Nanobody design against a Corynebacterium isochorismatase

The starting design is a nanobody that sits against a mostly helical patch on isochorismatase from Corynebacterium. All structures and binding outcomes here come from calculation, not experiment.

Target sequence, possibly one domain of the protein: MIEQARIIGDIATITDTNPESLSADTVLADHGLDSLRLMTLVEDWRAAGVEIDYYEMFSLRTLGEWLEHLNVEQG

Starting nanobody: QVQLQESGGGLVQPGGSLRLSCTASESIASILMMGWYRQISGKERELVARIIIVFDKTDYSDSVKGRFTITRDNTKNTVYLQMNSLKRGDTAVYYCNALVDEGGIVFPIWGQGTQVTVSS

The predicted pose of the binder on its target:
């Protein structure tokens, strides 16, 4: 389980962007989230105890899809 | 496109050992992770062991920790799964798997699988 604000903030930090520039429609690969940055975020979140499937994360394109996927663990 | 070539399966007695190998074909694609999944008859495919190459870290399922070891050679194209202290419950089809990045598109690649049978 991981809060939406942390997801957005971490993405903004690793891509060196303003979190307010991110929306549900943002295509993360076009916003600077390459495979190395994605894996870095996932490893940081896994180290915090979040169970995440790498293969599922790579199948998602937009911030909205990420938020839905990661928040499913909360119910 | 990256292709995976597996070897090393077979029949072994309980307590025995096998070594699986998997070689990824040469490609301009980057390999992010390589490892092994298995499918025990009647069950879903499950992670056994993997190397997260970009971080040089390994993951093992709890059921194999201390008995199985995954290693990678210096060429980055081949991984080995050393399986020691094999139990009948390890009988499965073992699939090599790689997660690859080709031109910014990331996707999994699977081997055809190799049977490992632990039986007296």
């Amino acid at each position: 389980m991981i809060e939406q604000a942390r997801i957005i903030g971490d993405i903004a930090t690793i891509t060196d962007t303003n979190p307010e520039s991110l929306s549900a429609d943002t295509v993360l690969a076009d916003h600077g989230l390459d495979s190395l940055r994605l894996m870095t975020l996932v490893e940081d979140w896994r180290a915090a105890g979040v169970e995440i499937d790498y293969y599922e994360m790579f199948s998602l394109r937009t911030l909205g899809e990420w938020l839905e996927h990661l928040n499913v663990e909360q119910g | 496109q990256v292709q995976l070539q597996e070897s090393g399966g077979g029949l072994v007695q309980p307590g025995g050992s096998l070594r699986l190998s998997c070689t990824a074909s040469e490609s301009i694609a980057s390999i992010l992770m390589m490892g092994w999944y298995r499918q025990i008859s009647g069950k879903e495919r499950e992670l056994v062991a993997r190397i997260i190459i970009v971080f040089d870290k390994t993951d093992y399922s709890d059921s194999v920790k201390g008995r199985f070891t995954i290693t990678r050679d210096n060429t980055k194209n081949t991984v080995y799964l050393q399986m020691n202290s094999l139990k009948r419950g390890d009988t499965a089809v073992y699939y090599c798997n790689a997660l690859v990045d080709e031109g910014g598109i990331v996707f999994p690649i699977w081997g055809q699988g190799t049977q490992v049978t632990v039986s007296s």

Residues are numbered sequentially along each chain, not by an antibody scheme. All three of the binder's recognition loops take part. From CDR1, Leu32 and Met33 lie against the target's Met39 and nearby aromatic rings. From CDR2, Ile52, Val54 and Phe55 cover the target's Tyr54, Met39, Thr40 and Glu43, while Asp59 forms a salt bridge with its Arg46. CDR3 gathers around the target's Tyr55 and Phe58 and hydrogen-bonds to its Ser35. Every mutation is in the binder, and each variant is compared with the baseline, the best design up to that point.

Variant 1. Two CDR3 mutations come together, asparagine 97 to glutamine and proline 108 to aspartate. Both original residues touch the target's Tyr55, and Asn97 also hydrogen-bonds to it. Predicted binding is essentially unchanged. Gln97 keeps an amide group and the hydrogen bond, while Asp108 makes no lasting contact, which suggests that the proline's contact is dispensable.

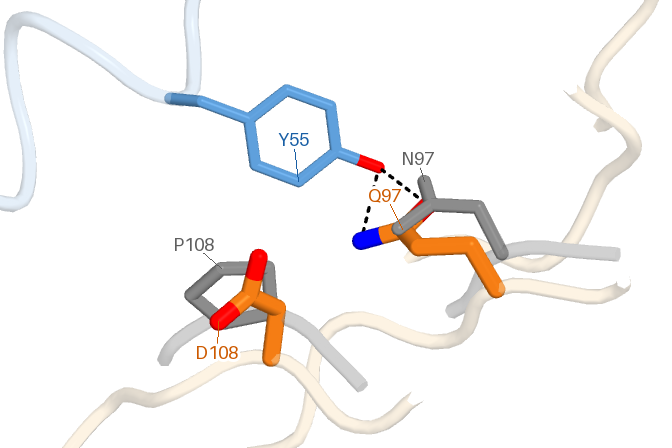
Asparagine 97 to glutamine and proline 108 to aspartate near the target's Tyr55, with old side chains gray, new ones orange and target residues blue. Dashes in these pictures mark polar contacts in a single prediction; the text follows the consensus of the predictions, so the two can differ.

Variant 2. The mutations are leucine 32 to serine in CDR1 and leucine 99 to arginine in CDR3. Leu32 rests on the target's Met39 and Phe58, and Leu99 on its Tyr55 and Phe58. Computed binding goes down sharply, and the nanobody can no longer be placed reliably. Polar side chains probably suit this hydrophobic surface poorly, though either mutation could be responsible.

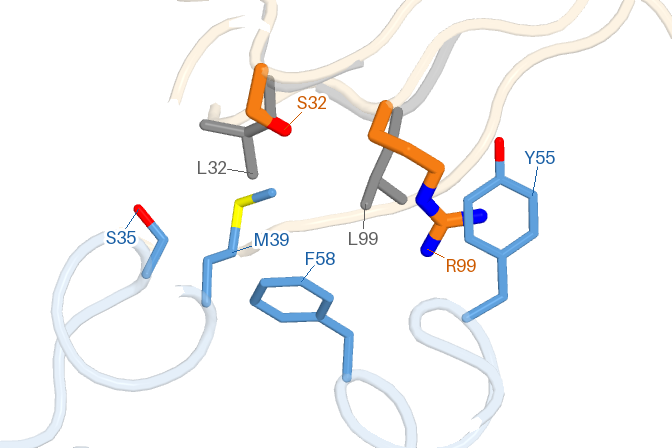
Leucine 32 to serine and leucine 99 to arginine, laid onto the earlier pose, with the target's Ser35, Met39, Tyr55 and Phe58.

Variant 3. In CDR3, the mutation valine 106 to alanine shortens a side chain that touches the target's Phe58. Computed binding holds about level. Ala106 still reaches the ring, so valine's extra carbons seem to add little. Elsewhere, the binder's Gly104 gains a backbone-to-backbone hydrogen bond with the target's Ser35, and Met33 loses touch with the target's Met39.

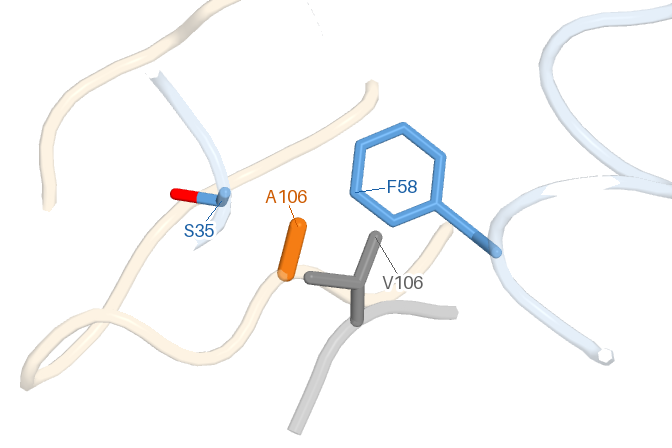
Valine 106 to alanine beside the target's Ser35 and Phe58.

Variant 4. The single mutation proline 108 to glutamine replaces a ring that leans on the target's Tyr55. It is expected to make little difference. Gln108 lies against the same tyrosine, although the binder's Asn97 no longer nestles against it. As in variant 1, position 108 appears tolerant.

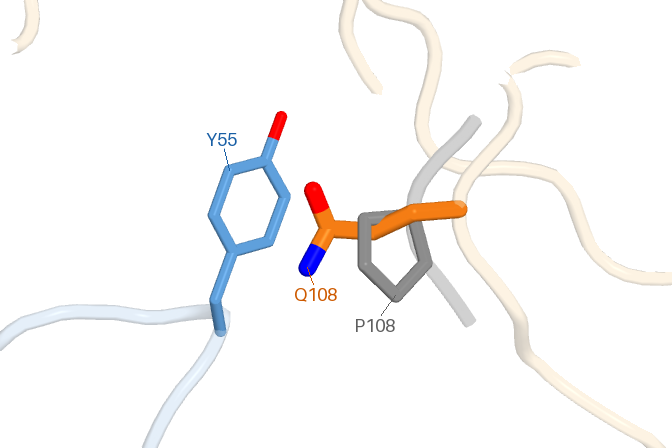
Proline 108 to glutamine next to the target's Tyr55.

Variant 5. The mutation alanine 98 to glycine removes a methyl group from a CDR3 residue that only grazes the target's Tyr55. Predicted binding stays about the same. Gly98 is just as marginal a contact, so the methyl group probably does little at the interface.

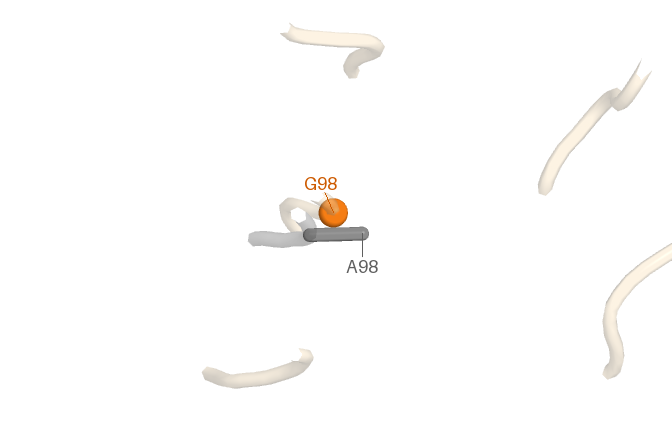
Alanine 98 to glycine, with no target residue near enough to draw.

Variant 6. In CDR2, phenylalanine 55 to histidine alters a ring spanning the target's Met39, Thr40 and Glu43. This mutation is expected to hurt, and the modelled position of the nanobody becomes uncertain. Histidine is aromatic too, but smaller and more polar, so the site likely needs phenylalanine's broad nonpolar face.

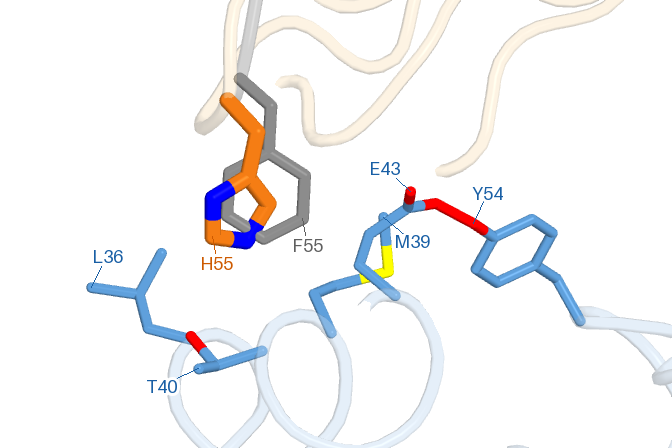
Phenylalanine 55 to histidine among the target's Leu36, Met39, Thr40, Glu43 and Tyr54.

Variant 7. Here phenylalanine 55 to histidine is paired with valine 106 to isoleucine. The original residues cover the target's Met39, Thr40 and Glu43, and its Phe58, respectively. Predicted binding is reduced, again without a dependable arrangement of the two proteins. The histidine alone gives a similar loss, so it is the likely cause, and isoleucine offers no evident rescue.

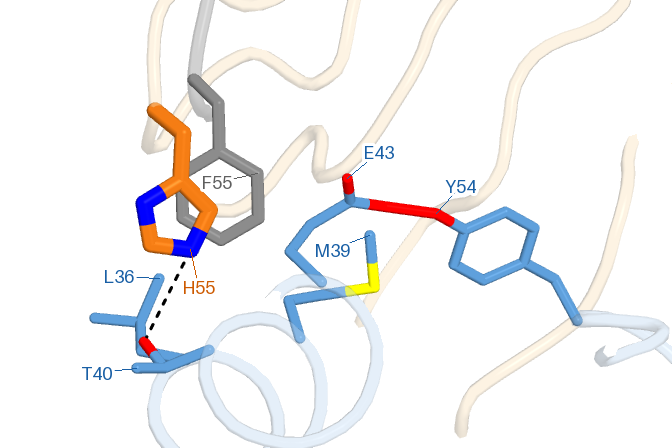
Phenylalanine 55 to histidine, shown with the target's Leu36, Met39, Thr40, Glu43 and Tyr54.

Variant 8. The mutation leucine 99 to alanine trims a side chain lying against the target's Tyr55 and Phe58. Computed binding goes up, and this variant becomes the baseline. Ala99 gives up Phe58 but stays against Tyr55, and the backbones of binder residues 98 and 99 both hydrogen-bond to that tyrosine. The binder's Arg50 also gains a salt bridge with the target's Asp53. A smaller side chain plausibly lets the loop settle closer, bringing its backbone into play.

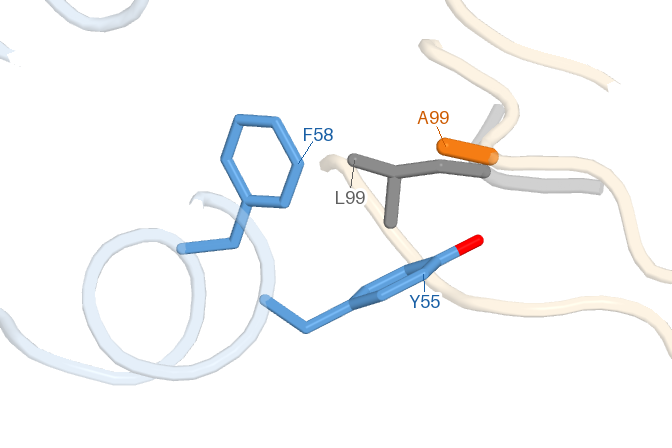
Leucine 99 to alanine beside the target's Tyr55 and Phe58.

Variant 9. CDR2 receives arginine 50 to tyrosine and isoleucine 52 to threonine. Both original residues touch the target's Tyr54, and Arg50 also pairs with its Asp53 while sitting near its like-charged Arg46. Predicted binding is greatly reduced. Yet Tyr50 hydrogen-bonds to Arg46, both new residues touch Tyr54, and Thr52 reaches the target's Met39, which the binder's Met33 leaves. The lost salt bridge or a polar threonine in a hydrophobic spot may matter, but the contacts do not readily explain so large a drop.

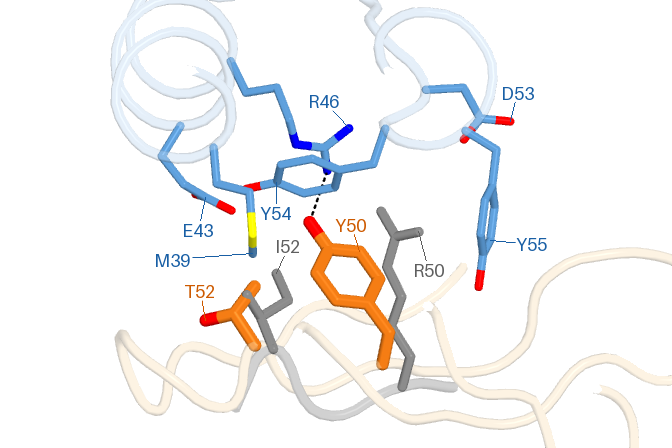
Arginine 50 to tyrosine and isoleucine 52 to threonine near the target's Met39, Glu43, Arg46, Asp53, Tyr54 and Tyr55.

Variant 10. The mutations are methionine 33 to serine, phenylalanine 55 to leucine and proline 108 to tryptophan. Met33 touches the target's Met39, Tyr54 and Tyr55; Phe55 its Met39, Thr40 and Glu43; and Pro108 its Tyr55. The combination is expected to hurt badly, and no trustworthy complex emerges. Shrinking two central hydrophobic residues is a plausible cause, although the bulky tryptophan cannot be ruled out.

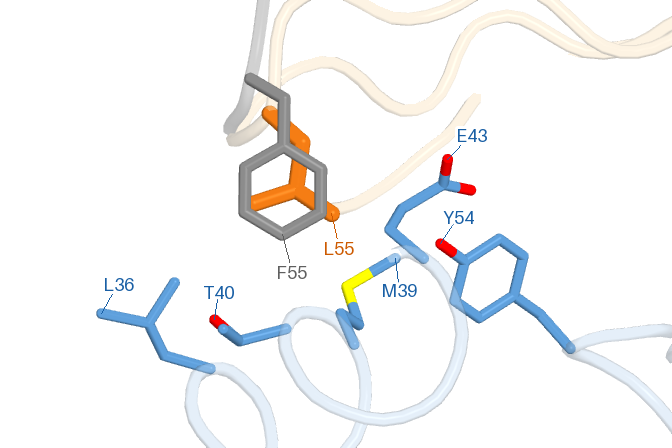
Phenylalanine 55 to leucine among the target's Leu36, Met39, Thr40, Glu43 and Tyr54.

Variant 11. The mutation valine 106 to arginine puts a long, charged side chain where valine touches the target's Phe58. Predicted binding is improved, and the arginine joins Ala99 in the baseline. Arg106 keeps the Phe58 contact and also reaches the target's Ser35 with a hydrogen bond. The binder's Leu32 now touches Ser35 and its Met33 touches Phe58, while Ala98 loses its hydrogen bond. Arginine probably works because its carbon chain can lie along the ring while its tip finds a polar partner, which valine, alanine and isoleucine cannot do.

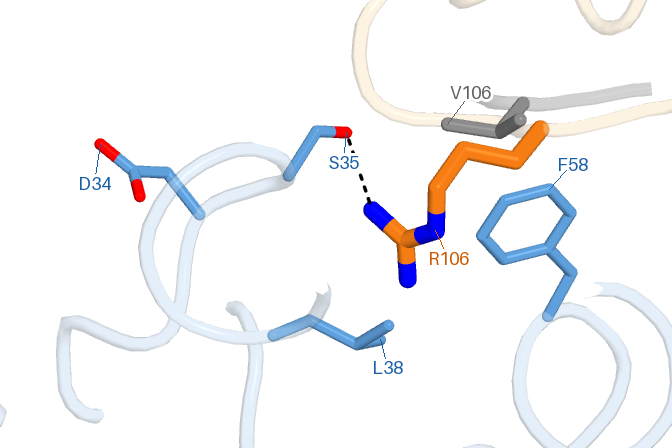
Valine 106 to arginine with the target's Asp34, Ser35, Leu38 and Phe58.

Variant 12. Two CDR2 mutations are made, valine 54 to proline and aspartate 59 to glutamate. Val54 touches the target's Leu36 and Met39, and Asp59 pairs with its Arg46. Together they are expected to help, and both are carried forward. Pro54 keeps the same partners, and Glu59 keeps the salt bridge but approaches the target's like-charged Glu43. The binder's Arg106 gains a hydrogen bond to the backbone of the target's Phe58, while Asn97 again loosens against the target's Tyr55. Proline may stiffen the loop in a useful shape, but neither mutation is tested alone.

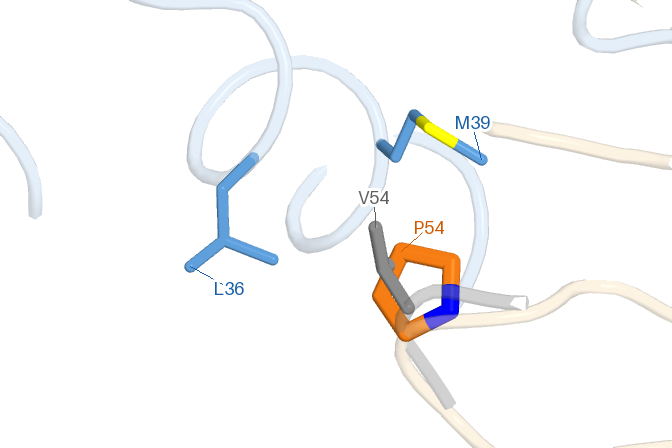
Valine 54 to proline against the target's Leu36 and Met39.

Variant 13. This one combines phenylalanine 55 to leucine, asparagine 97 to tryptophan and alanine 99 to tryptophan. Phe55 covers the target's Met39, Thr40 and Glu43, while Asn97 and the Ala99 backbone hydrogen-bond to its Tyr55. Computed binding goes far down, leaving the placement unresolved. Two large rings may crowd the space around Tyr55, and losing the phenylalanine probably adds to the damage, but the effects cannot be separated.

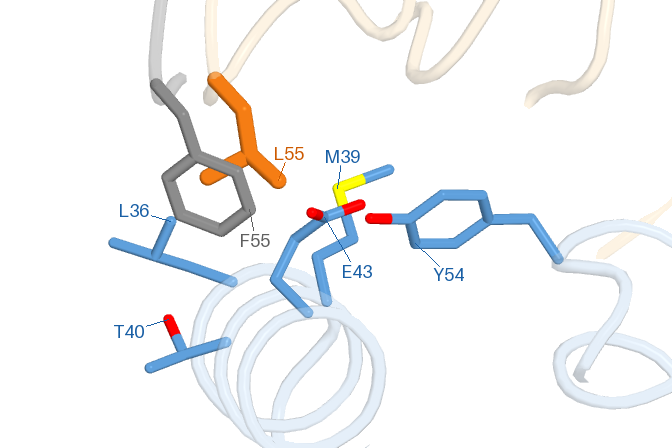
Phenylalanine 55 to leucine, drawn with the target's Leu36, Met39, Thr40, Glu43 and Tyr54.

Variant 14. The mutation arginine 50 to asparagine removes a positive charge that pairs with the target's Asp53 and lies near its Arg46. Predicted binding barely moves. Asn50 has no persistent target contact, and small gains and losses appear elsewhere, including a restored hydrogen bond from the binder's Ala98 to the target's Tyr55. The arginine's attraction and repulsion may roughly cancel. This also suggests that the lost salt bridge alone does not explain variant 9.

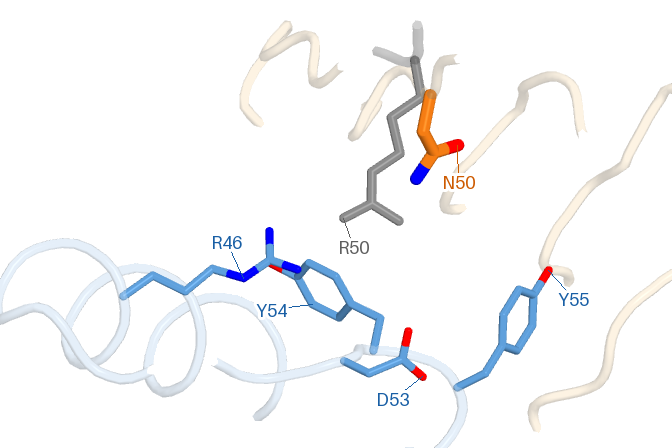
Arginine 50 to asparagine near the target's Arg46, Asp53, Tyr54 and Tyr55.

Variant 15. In CDR3, valine 100 to isoleucine enlarges a residue with no regular contact with the target. Computed binding is much as before. Ile100 also stays off the interface, which likely explains the result. The binder's Lys57 edges toward the target's Arg46 and Arg106 loses its bond to the target's Phe58 backbone, with little net effect.

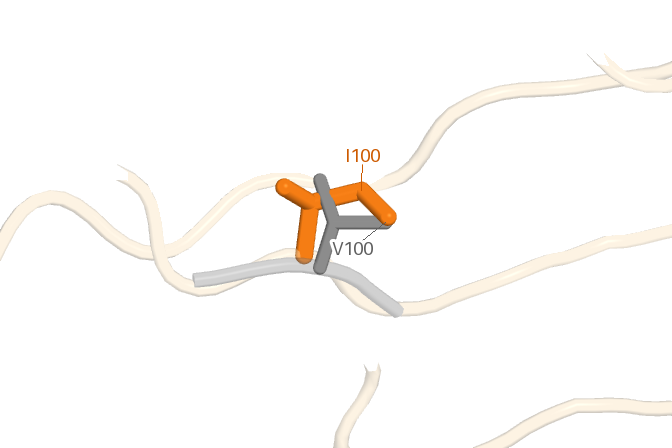
Valine 100 to isoleucine, with no target residue within drawing range.

Variant 16. The mutations are isoleucine 52 to leucine, glutamate 59 to aspartate and glutamate 102 to aspartate. Ile52 touches the target's Tyr54, Glu59 pairs with its Arg46 close to its Glu43, and Glu102 has no steady partner. Computed binding goes up, and all three enter the baseline. Leu52 reaches the target's Met39 and Glu43 as well as Tyr54. Asp59, the starting residue restored, keeps the salt bridge without approaching Glu43, and Asp102 remains out of contact. Among other shifts, the binder's Arg50 loses its salt bridge and Met33 leaves the target's Tyr55. Broader hydrophobic contact and less repulsion could both contribute.

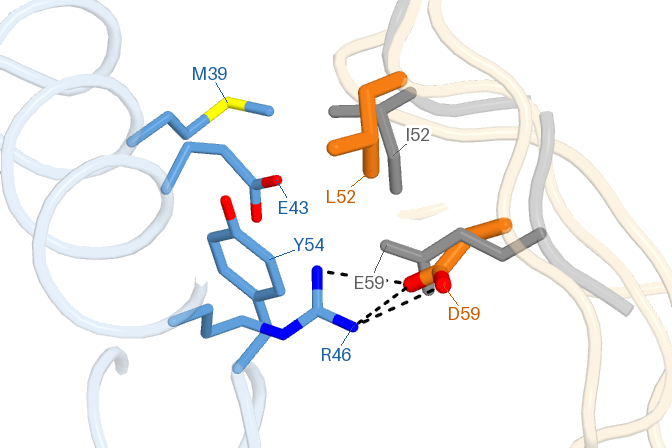
Isoleucine 52 to leucine and glutamate 59 to aspartate with the target's Met39, Glu43, Arg46 and Tyr54.

Variant 17. The mutation leucine 32 to aspartate introduces a negative charge where leucine rests on the target's Ser35 and Met39. Predicted binding is severely reduced, and the nanobody has no well-defined position. A carboxylate against methionine would likely shed water without finding a compensating charge. Together with variant 2, this points to a need for a hydrophobic residue here.

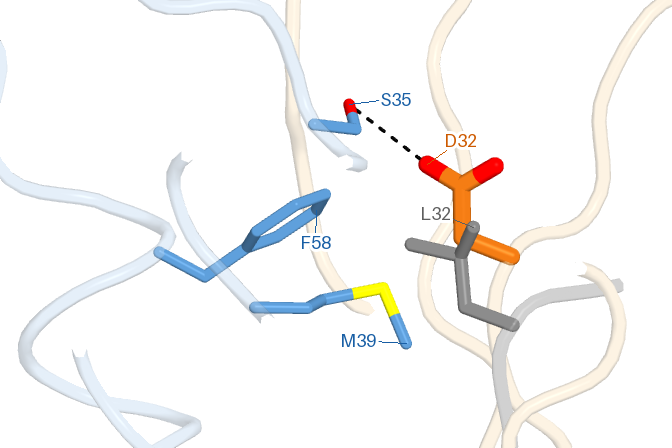
Leucine 32 to aspartate near the target's Ser35, Met39 and Phe58.

The best design overall is variant 16, with a confidently modelled interface and predicted binding far better than at the start. It carries isoleucine 52 to leucine, valine 54 to proline, leucine 99 to alanine, glutamate 102 to aspartate and valine 106 to arginine.

Final nanobody: QVQLQESGGGLVQPGGSLRLSCTASESIASILMMGWYRQISGKERELVARILIPFDKTDYSDSVKGRFTITRDNTKNTVYLQMNSLKRGDTAVYYCNAAVDDGGIRFPIWGQGTQVTVSS

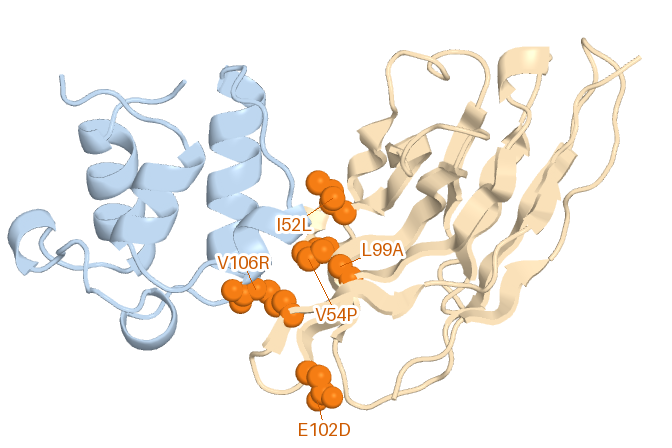
The whole final complex, with the target pale blue, the binder pale orange and side chains that differ from the start as orange spheres.

For this target, the predictions favor a hydrophobic cover over its Leu36, Met39 and Tyr54, supplied by the binder's Leu32, Met33, Leu52, Pro54 and Phe55. The evidence is clearest for Leu32 and Phe55, since the others change only in combinations. Around the target's Tyr55, they favor a small residue at binder position 99 and an amide at 97. At 106, they favor an arginine that spans the target's Phe58 and Ser35, with the binder's Asp101 also bonding to Ser35. The best design also pairs its Asp59 with the target's Arg46 and its Lys57 with the target's Glu43.

Binder positions 50, 98, 100 and 108 tolerate the substitutions seen in the neutral variants. The predictions argue against a polar or charged residue at 32 and against giving up the phenylalanine at 55. More tentatively, they discourage bulky side chains at 97 and 99, small polar ones at 33 and 52, and tyrosine at 50.